The target is a NIPSNAP family protein from Rhodobacterales.

Target sequence: MIFDHRTYTCRPGTIKKHLKLYAEHGYAAQSRHLGKPLLYGQVETGDVNSYVHVWVYKDAADRAARRSAMAADPEWQAFLKLSAEAGNLVSQVNQIITPAAFYDMPDVG

Starting nanobody, numbered sequentially along its chain: EVQLVESGGGLVQAGGSLRLSCVASGIDIGYLQMAWYRQPPGNERDWVATIFLRNTKYADSVKGRFTVSRDNAKNTLYLQMNSLEPEDTATYYCWDNDYDIWGQGTLVTVSS

Folding the sequences together gives this model.
Amino acid sequence: MIFDHRTYTCRPGTIKKHLKLYAEHGYAAQSRHLGKPLLYGQVETGDVNSYVHVWVYKDAADRAARRSAMAADPEWQAFLKLSAEAGNLVSQVNQIITPAAFYDMPDVG
Amino acid sequence: EVQLVESGGGLVQAGGSLRLSCVASGIDIGYLQMAWYRQPPGNERDWVATIFLRNTKYADSVKGRFTVSRDNAKNTLYLQMNSLEPEDTATYYCWDNDYDIWGQGTLVTVSS
Repeated sequence: MIFDHRTYTCRPGTIKKHLKLYAEHGYAAQSRHLGKPLLYGQVETGDVNSYVHVWVYKDAADRAARRSAMAADPEWQAFLKLSAEAGNLVSQVNQIITPAAFYDMPDVG
Repeated sequence: EVQLVESGGGLVQAGGSLRLSCVASGIDIGYLQMAWYRQPPGNERDWVATIFLRNTKYADSVKGRFTVSRDNAKNTLYLQMNSLEPEDTATYYCWDNDYDIWGQGTLVTVSS
């Protein structure tokens, strides 16, 4: 089991607009391919122009297959175009995380 | 499937210039965070530059000499390398953040 922890940063004043755009145009398509995210939230302290989302995969092969299917989805491609045109995003960072040996992941359906 | 193919490497004298290309297929790179890395002979792979939408970042060692850009119509990422130094000798790779996919690399050799 692996986690894909992603941090996206928006230009100041745009994060609510960006998350609304994602909610309306991107979330259904992304979650259809990647499943329900473990976490999806706006940072409240520190870098408050950022949001974090975490996806769960069986392994690197599962991540590659599901992300490839998402990339081929026209609905997801349409969201990416809308997001680029809106100009809200400044950067994205991802980290692949392996759970510690003592960690038991709750059931995810 | 997402695929990245680099080209434009070669032999160049110090002070010269090269433009590297990375052609992508299977996705539209205009919406992705992409980067250039380089691997000097016998060393680890080093970050060179990143582009995401309108935003660019550079390693200090290349700042002011290298420029990352893209052409969305050609689905191609570029690295313009000016004022090349022997220390820039490396295999250069493009990388896609979202799919964690690397190209095959293109060799740049800078002679003194």

All structures and changes in binding here are computed, not measured.

## Design 1: N97H

Q: What happens to binding when the nanobody carries N97H?

A: Predicted binding stays level. In the binder's CDR3 loop, N97 hydrogen-bonds to N94 on a target strand. Histidine keeps that bond, adds one to the same residue's backbone and lies against target Q92, V93 and N94.

The pose shifts, however. Binder D100 gains a salt bridge to target R63, while binder D98 loses its bonds to target R6 and R63, and binder L53 leaves target L89. Gains and losses appear to cancel. The starting nanobody remains the template, the best design so far, on which each new swap is made.

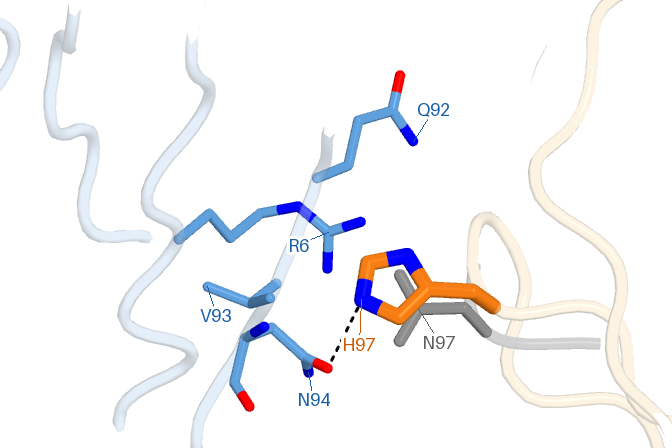
N97H, with the old side chain in gray, the new one in orange and target R6, Q92, V93 and N94 in blue. Throughout, dashed lines are the polar contacts of just the one model drawn; the text goes by what most predictions agree on, which may be fewer bonds.

## Design 2: Y31H

Q: Does Y31H weaken or strengthen the association with the target?

A: It is predicted to weaken it. Y31, in CDR1, rests against L80, K81 and A84 on a target helix. Histidine is smaller and more polar, so it may cover this patch less well, although the variant cannot be placed reliably.

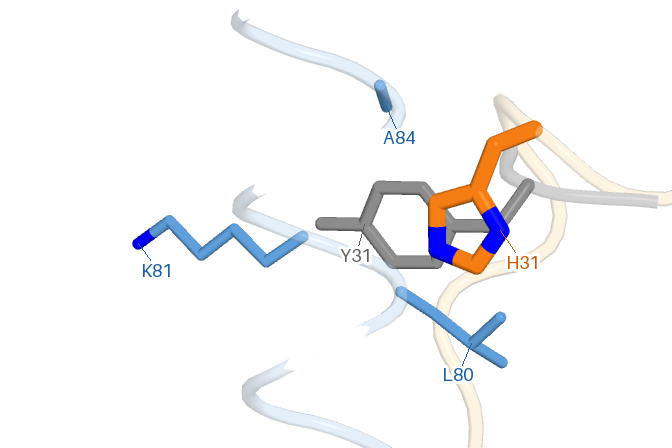
Y31H beside target L80, K81 and A84.

## Design 3: Q33N

Q: May I ask whether Q33N reduces the binder's hold on the target?

A: Yes, the predicted hold is reduced. Q33, in CDR1, lies against target Q92 and hydrogen-bonds to its backbone. Asparagine offers the same amide on a side chain one carbon shorter. It may fall short of the strand, but there is no dependable structure to confirm this.

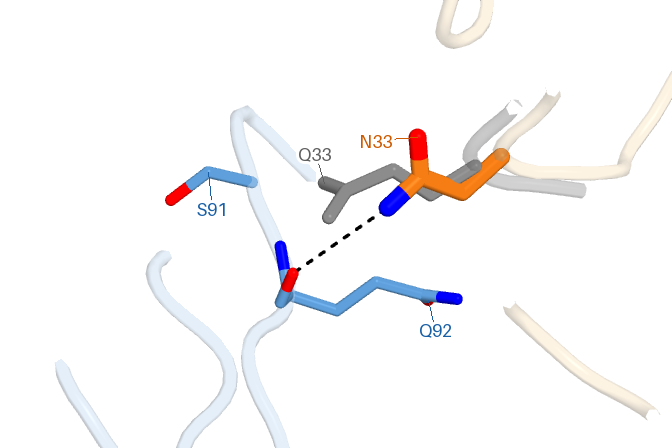
Q33N near target S91 and Q92.

## Design 4: N97G

Q: Could you tell me whether N97G loses or gains affinity relative to the template?

A: Neither gain nor loss is predicted. Glycine gives up the hydrogen bond to target N94, and binder D98 loses its links to target R6, R63 and R67. In exchange, binder Y99 hydrogen-bonds to target W76 and binder D100 forms a salt bridge with target R63. CDR3 seems able to trade one set of polar contacts for another. The template keeps N97.

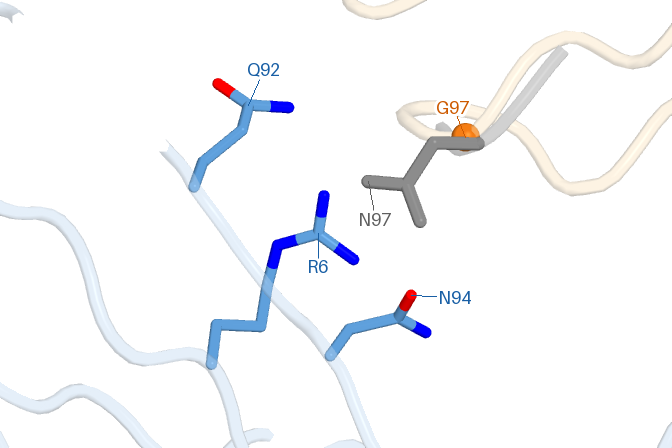
N97G with target R6, Q92 and N94.

## Design 5: L53M

Q: What happens to binding with L53M?

A: Binding is expected to stay level. L53, in CDR2, touches L89 in a target loop. The longer, similarly nonpolar methionine keeps that contact and reaches target A84, while binder D98 settles against target R67. The extra contact brings no clear benefit, so the swap is not kept.

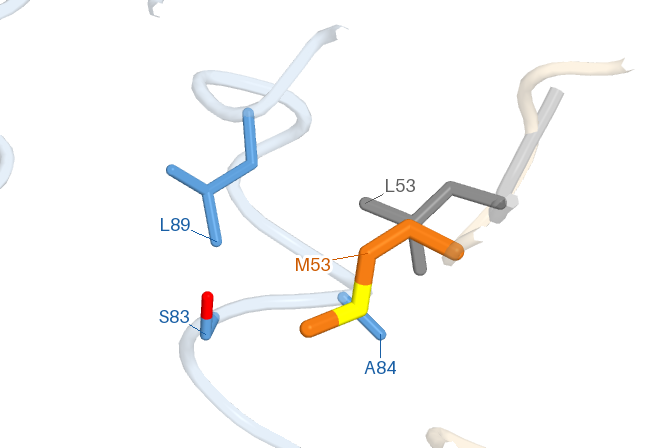
L53M beside target S83, A84 and L89.

## Design 6: Q33D

Q: Does Q33D weaken or strengthen the association?

A: It weakens the modelled association, and no trustworthy pose emerges. Aspartate is short, like asparagine, and its charged carboxylate cannot donate a hydrogen bond. Together, the two swaps suggest that glutamine's length matters for reaching the backbone of target Q92.

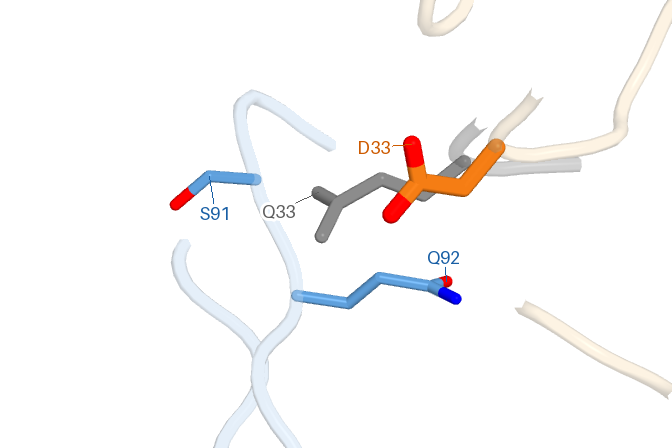
Q33D near target S91 and Q92.

## Design 7: Y31W

Q: Does Y31W loosen the binder's hold?

A: Yes, the computed hold is looser. Tryptophan could in principle cover target L80, K81 and A84 as tyrosine does, but on this template the variant has no reliable placement. The contacts leave the loss unexplained, and Y31 stays.

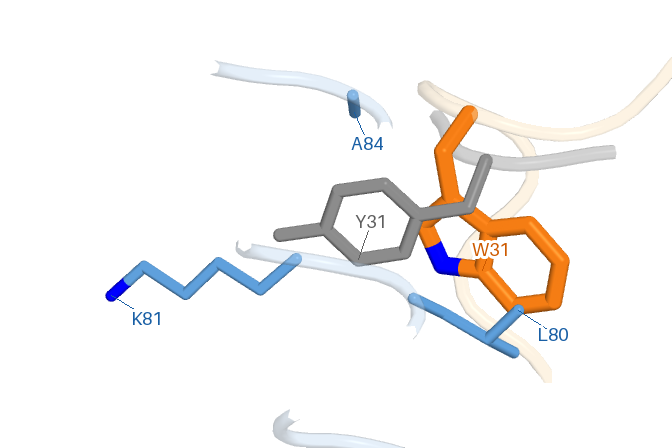
Y31W with target L80, K81 and A84.

## Design 8: Y31E

Q: Would you say Y31E loses or gains affinity against the template?

A: It loses predicted affinity. Glutamate might look like a partner for target K81, but the swap removes the ring that covers this lysine and the nonpolar L80 and A84 near it. With the pose uncertain, lost packing is a plausible reason but remains an inference.

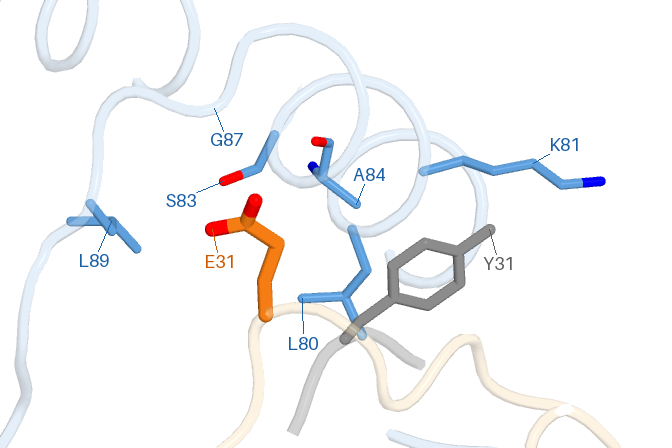
Y31E amid target L80, K81, S83, A84, G87 and L89.

## Design 9: D100E

Q: What happens to binding when the binder carries D100E?

A: Predicted binding deteriorates. In the template, D100 of CDR3 only grazes target R63. Glutamate keeps the negative charge and extends its reach, yet no dependable complex results. So faint a starting contact does not explain the drop.

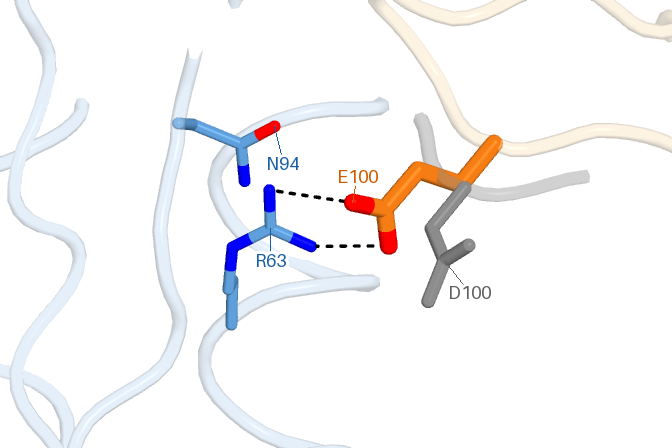
D100E near target R63 and N94.

## Design 10: D98S

Q: Does D98S weaken or strengthen the association?

A: It does neither in the prediction. Binder D98 forms salt bridges with target R6 and R67 and hydrogen bonds with target R63 and Q92. Serine replaces these with a backbone hydrogen bond to R67, while binder N97 picks up target R6 and binder L53 leaves target L89.

The salt bridges may be worth less than they look, since charged groups must shed water to pair. The template is unchanged.

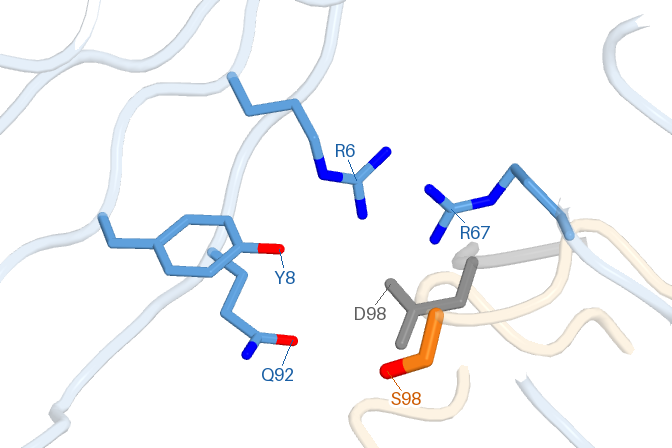
D98S with target R6, Y8, R67 and Q92.

## Design 11: N55V

Q: May I ask if N55V reduces the hold on the target?

A: Yes, the hold is expected to be reduced. N55, in CDR2, sits against target V90 and hydrogen-bonds to its backbone. A valine side chain cannot make such a bond, which may account for the loss, though the variant's position is unresolved.

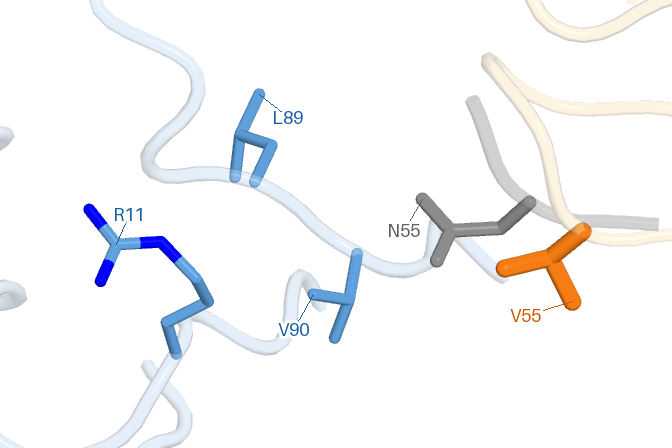
N55V near target R11, L89 and V90.

## Design 12: F52I and Y99E

Q: Does combining F52I with Y99E lose or gain affinity relative to the template?

A: It loses computed affinity. F52, in CDR2, spreads across target L89, V90, S91 and Q92, and Y99, in CDR3, leans on target R67. The variant lacks both rings and finds no convincing pose. Because the swaps come together, this design cannot show which is responsible.

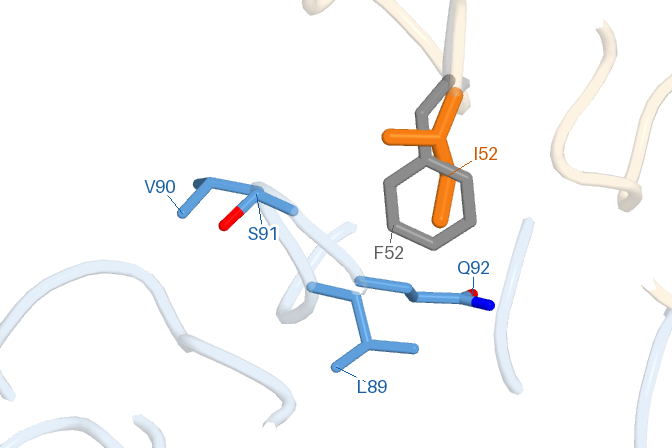
F52I beside target L89, V90, S91 and Q92.

## Design 13: D98E and Y99I

Q: What happens to binding with both D98E and Y99I?

A: Predicted binding improves. The longer E98 keeps a salt bridge to target R67, makes a backbone hydrogen bond with it and reaches target W76 with another hydrogen bond. The aspartate's links to target R6, R63 and Q92 are gone. I99 meets the nonpolar target A71, whereas tyrosine lay on R67.

Nearby, binder N97 gains a backbone hydrogen bond with target R6, and binder D100 closes on target R63 in a salt bridge, although binder L53 leaves target L89. CDR3 as a whole seems to fit the helical surface better, but neither swap can be credited alone. Both enter the template.

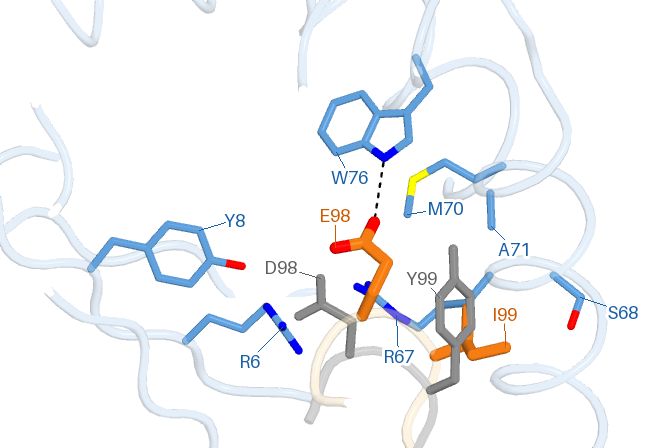
D98E and Y99I with target R6, Y8, R67, M70, A71 and W76.

## Design 14: I99F

Q: Does I99F weaken or strengthen the association?

A: It is predicted to strengthen it. Where isoleucine touches only target A71, phenylalanine also reaches M70, W76 and L80. These helical residues form a hydrophobic patch, and a broad nonpolar ring probably buries more of it than a short branched side chain can. F99 joins the template.

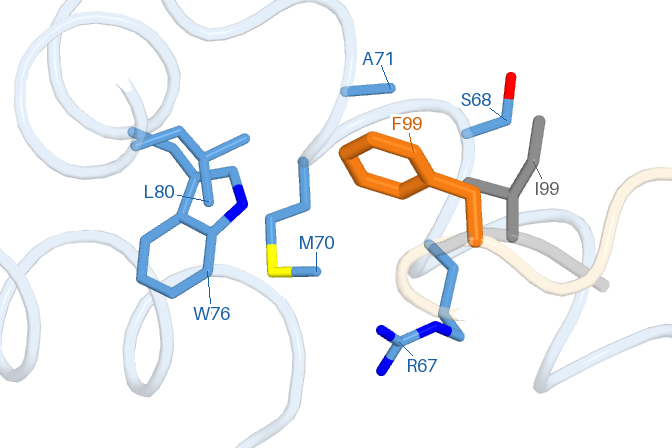
I99F among target R67, M70, A71, W76 and L80.

## Design 15: Y31L

Q: Does Y31L reduce how well the binder holds on?

A: Yes, the modelled hold is reduced. Leucine still meets target L80 and K81 but loses tyrosine's contact with A84. Being nonpolar is apparently not enough here, and the side chain may also need to span the patch.

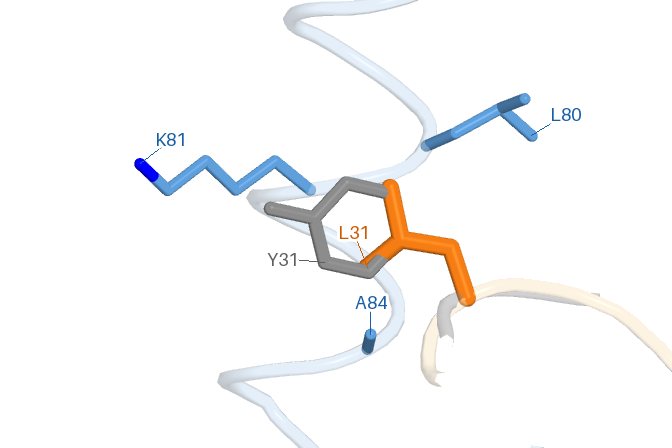
Y31L beside target L80, K81 and A84.

## Design 16: F52I

Q: Could you tell me whether F52I alone loses or gains affinity?

A: It loses a great deal of predicted affinity, and the binder can no longer be placed with confidence. Branched isoleucine probably cannot reproduce the flat face that phenylalanine lays along target L89 through Q92. This time the swap is isolated, so the loss on this template traces to binder position 52.

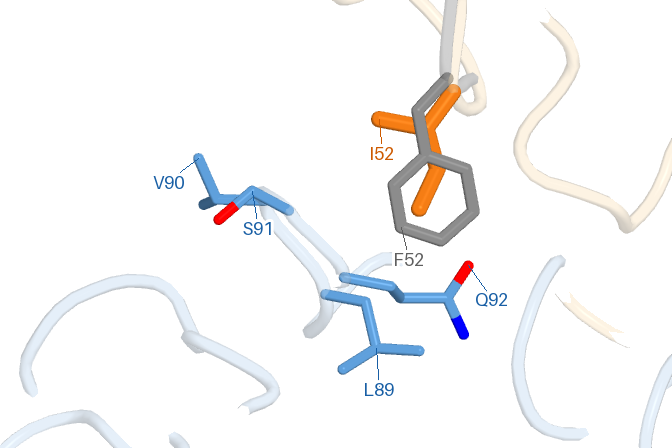
F52I with target L89, V90, S91 and Q92.

## Design 17: Y31W

Q: What happens to binding when Y31W is made on the template carrying E98 and F99?

A: Binding is predicted to improve. Tryptophan keeps tyrosine's contacts with target L80, K81 and A84 and extends to target Q77, which binder I27 now touches too. The larger ring system appears to cover more of the helix, and W31 enters the template.

The same swap fares worse in design 7, where only binder positions 98 and 99 differ. One reading is that the revised CDR3 steadies the binder in a position where tryptophan's extra surface becomes useful.

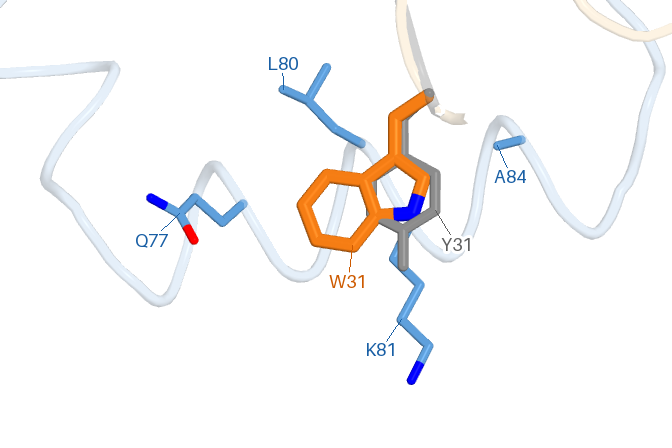
Y31W beside target Q77, L80, K81 and A84.

## Design 18: W31M

Q: Does W31M weaken or strengthen the association?

A: It greatly weakens the predicted association. Methionine is hydrophobic but narrow and flexible, and probably cannot replace a rigid ring system across target Q77, L80, K81 and A84. No reliable pose is available to check this. The template keeps W31.

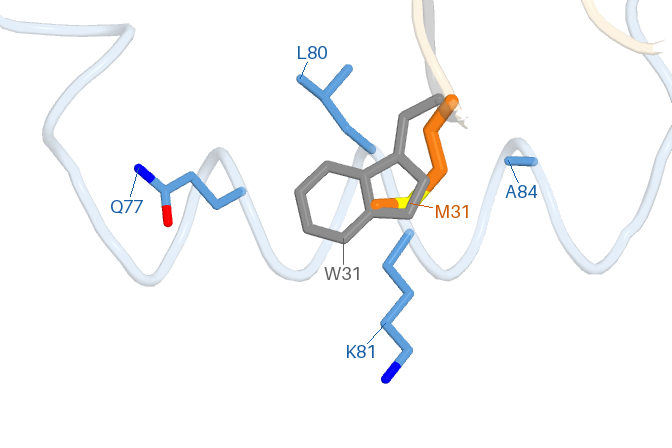
W31M near target Q77, L80, K81 and A84.

## What the target wants

The best overall is design 17, which carries Y31W, D98E and Y99F relative to the starting nanobody. Its predicted binding is far better than at the start, and its interface is modelled with moderate confidence.

Final sequence: EVQLVESGGGLVQAGGSLRLSCVASGIDIGWLQMAWYRQPPGNERDWVATIFLRNTKYADSVKGRFTVSRDNAKNTLYLQMNSLEPEDTATYYCWDNEFDIWGQGTLVTVSS

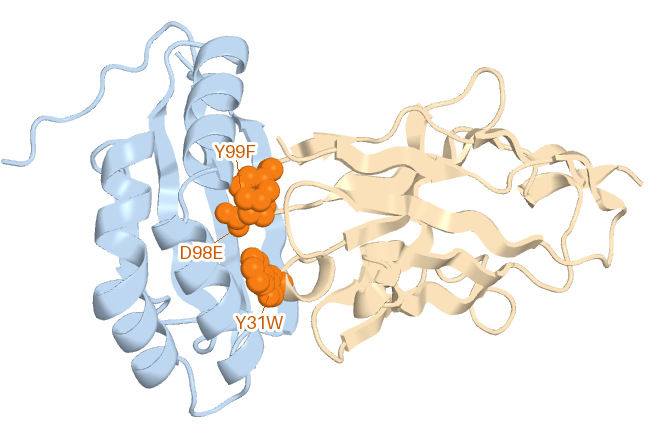
The whole final complex, with the target in pale blue, the binder in pale orange and the side chains that differ from the start as orange spheres.

The predictions favor aromatic side chains at binder positions 31, 52 and 99. Tryptophan at 31 spans target Q77, L80, K81 and A84, though it beats tyrosine only with the revised CDR3. Phenylalanine at 52 covers target L89 through Q92, and phenylalanine at 99 sits on target A71, W76 and L80.

Around these rings, the predictions favor polar side chains of suitable length. Binder Q33 reaches the backbone of target Q92, binder E98 links target R67 and W76, and binder D100 pairs with target R63. Binder positions 53 and 97 tolerate the swaps tried without a predicted gain.

They disfavor smaller or nonaromatic residues at binder position 31, isoleucine at 52 and shorter side chains at 33. On the starting template they also disfavor D100E and N55V, although binder N55 is not among the final contacts. As position 31 shows, such preferences can change once another loop does.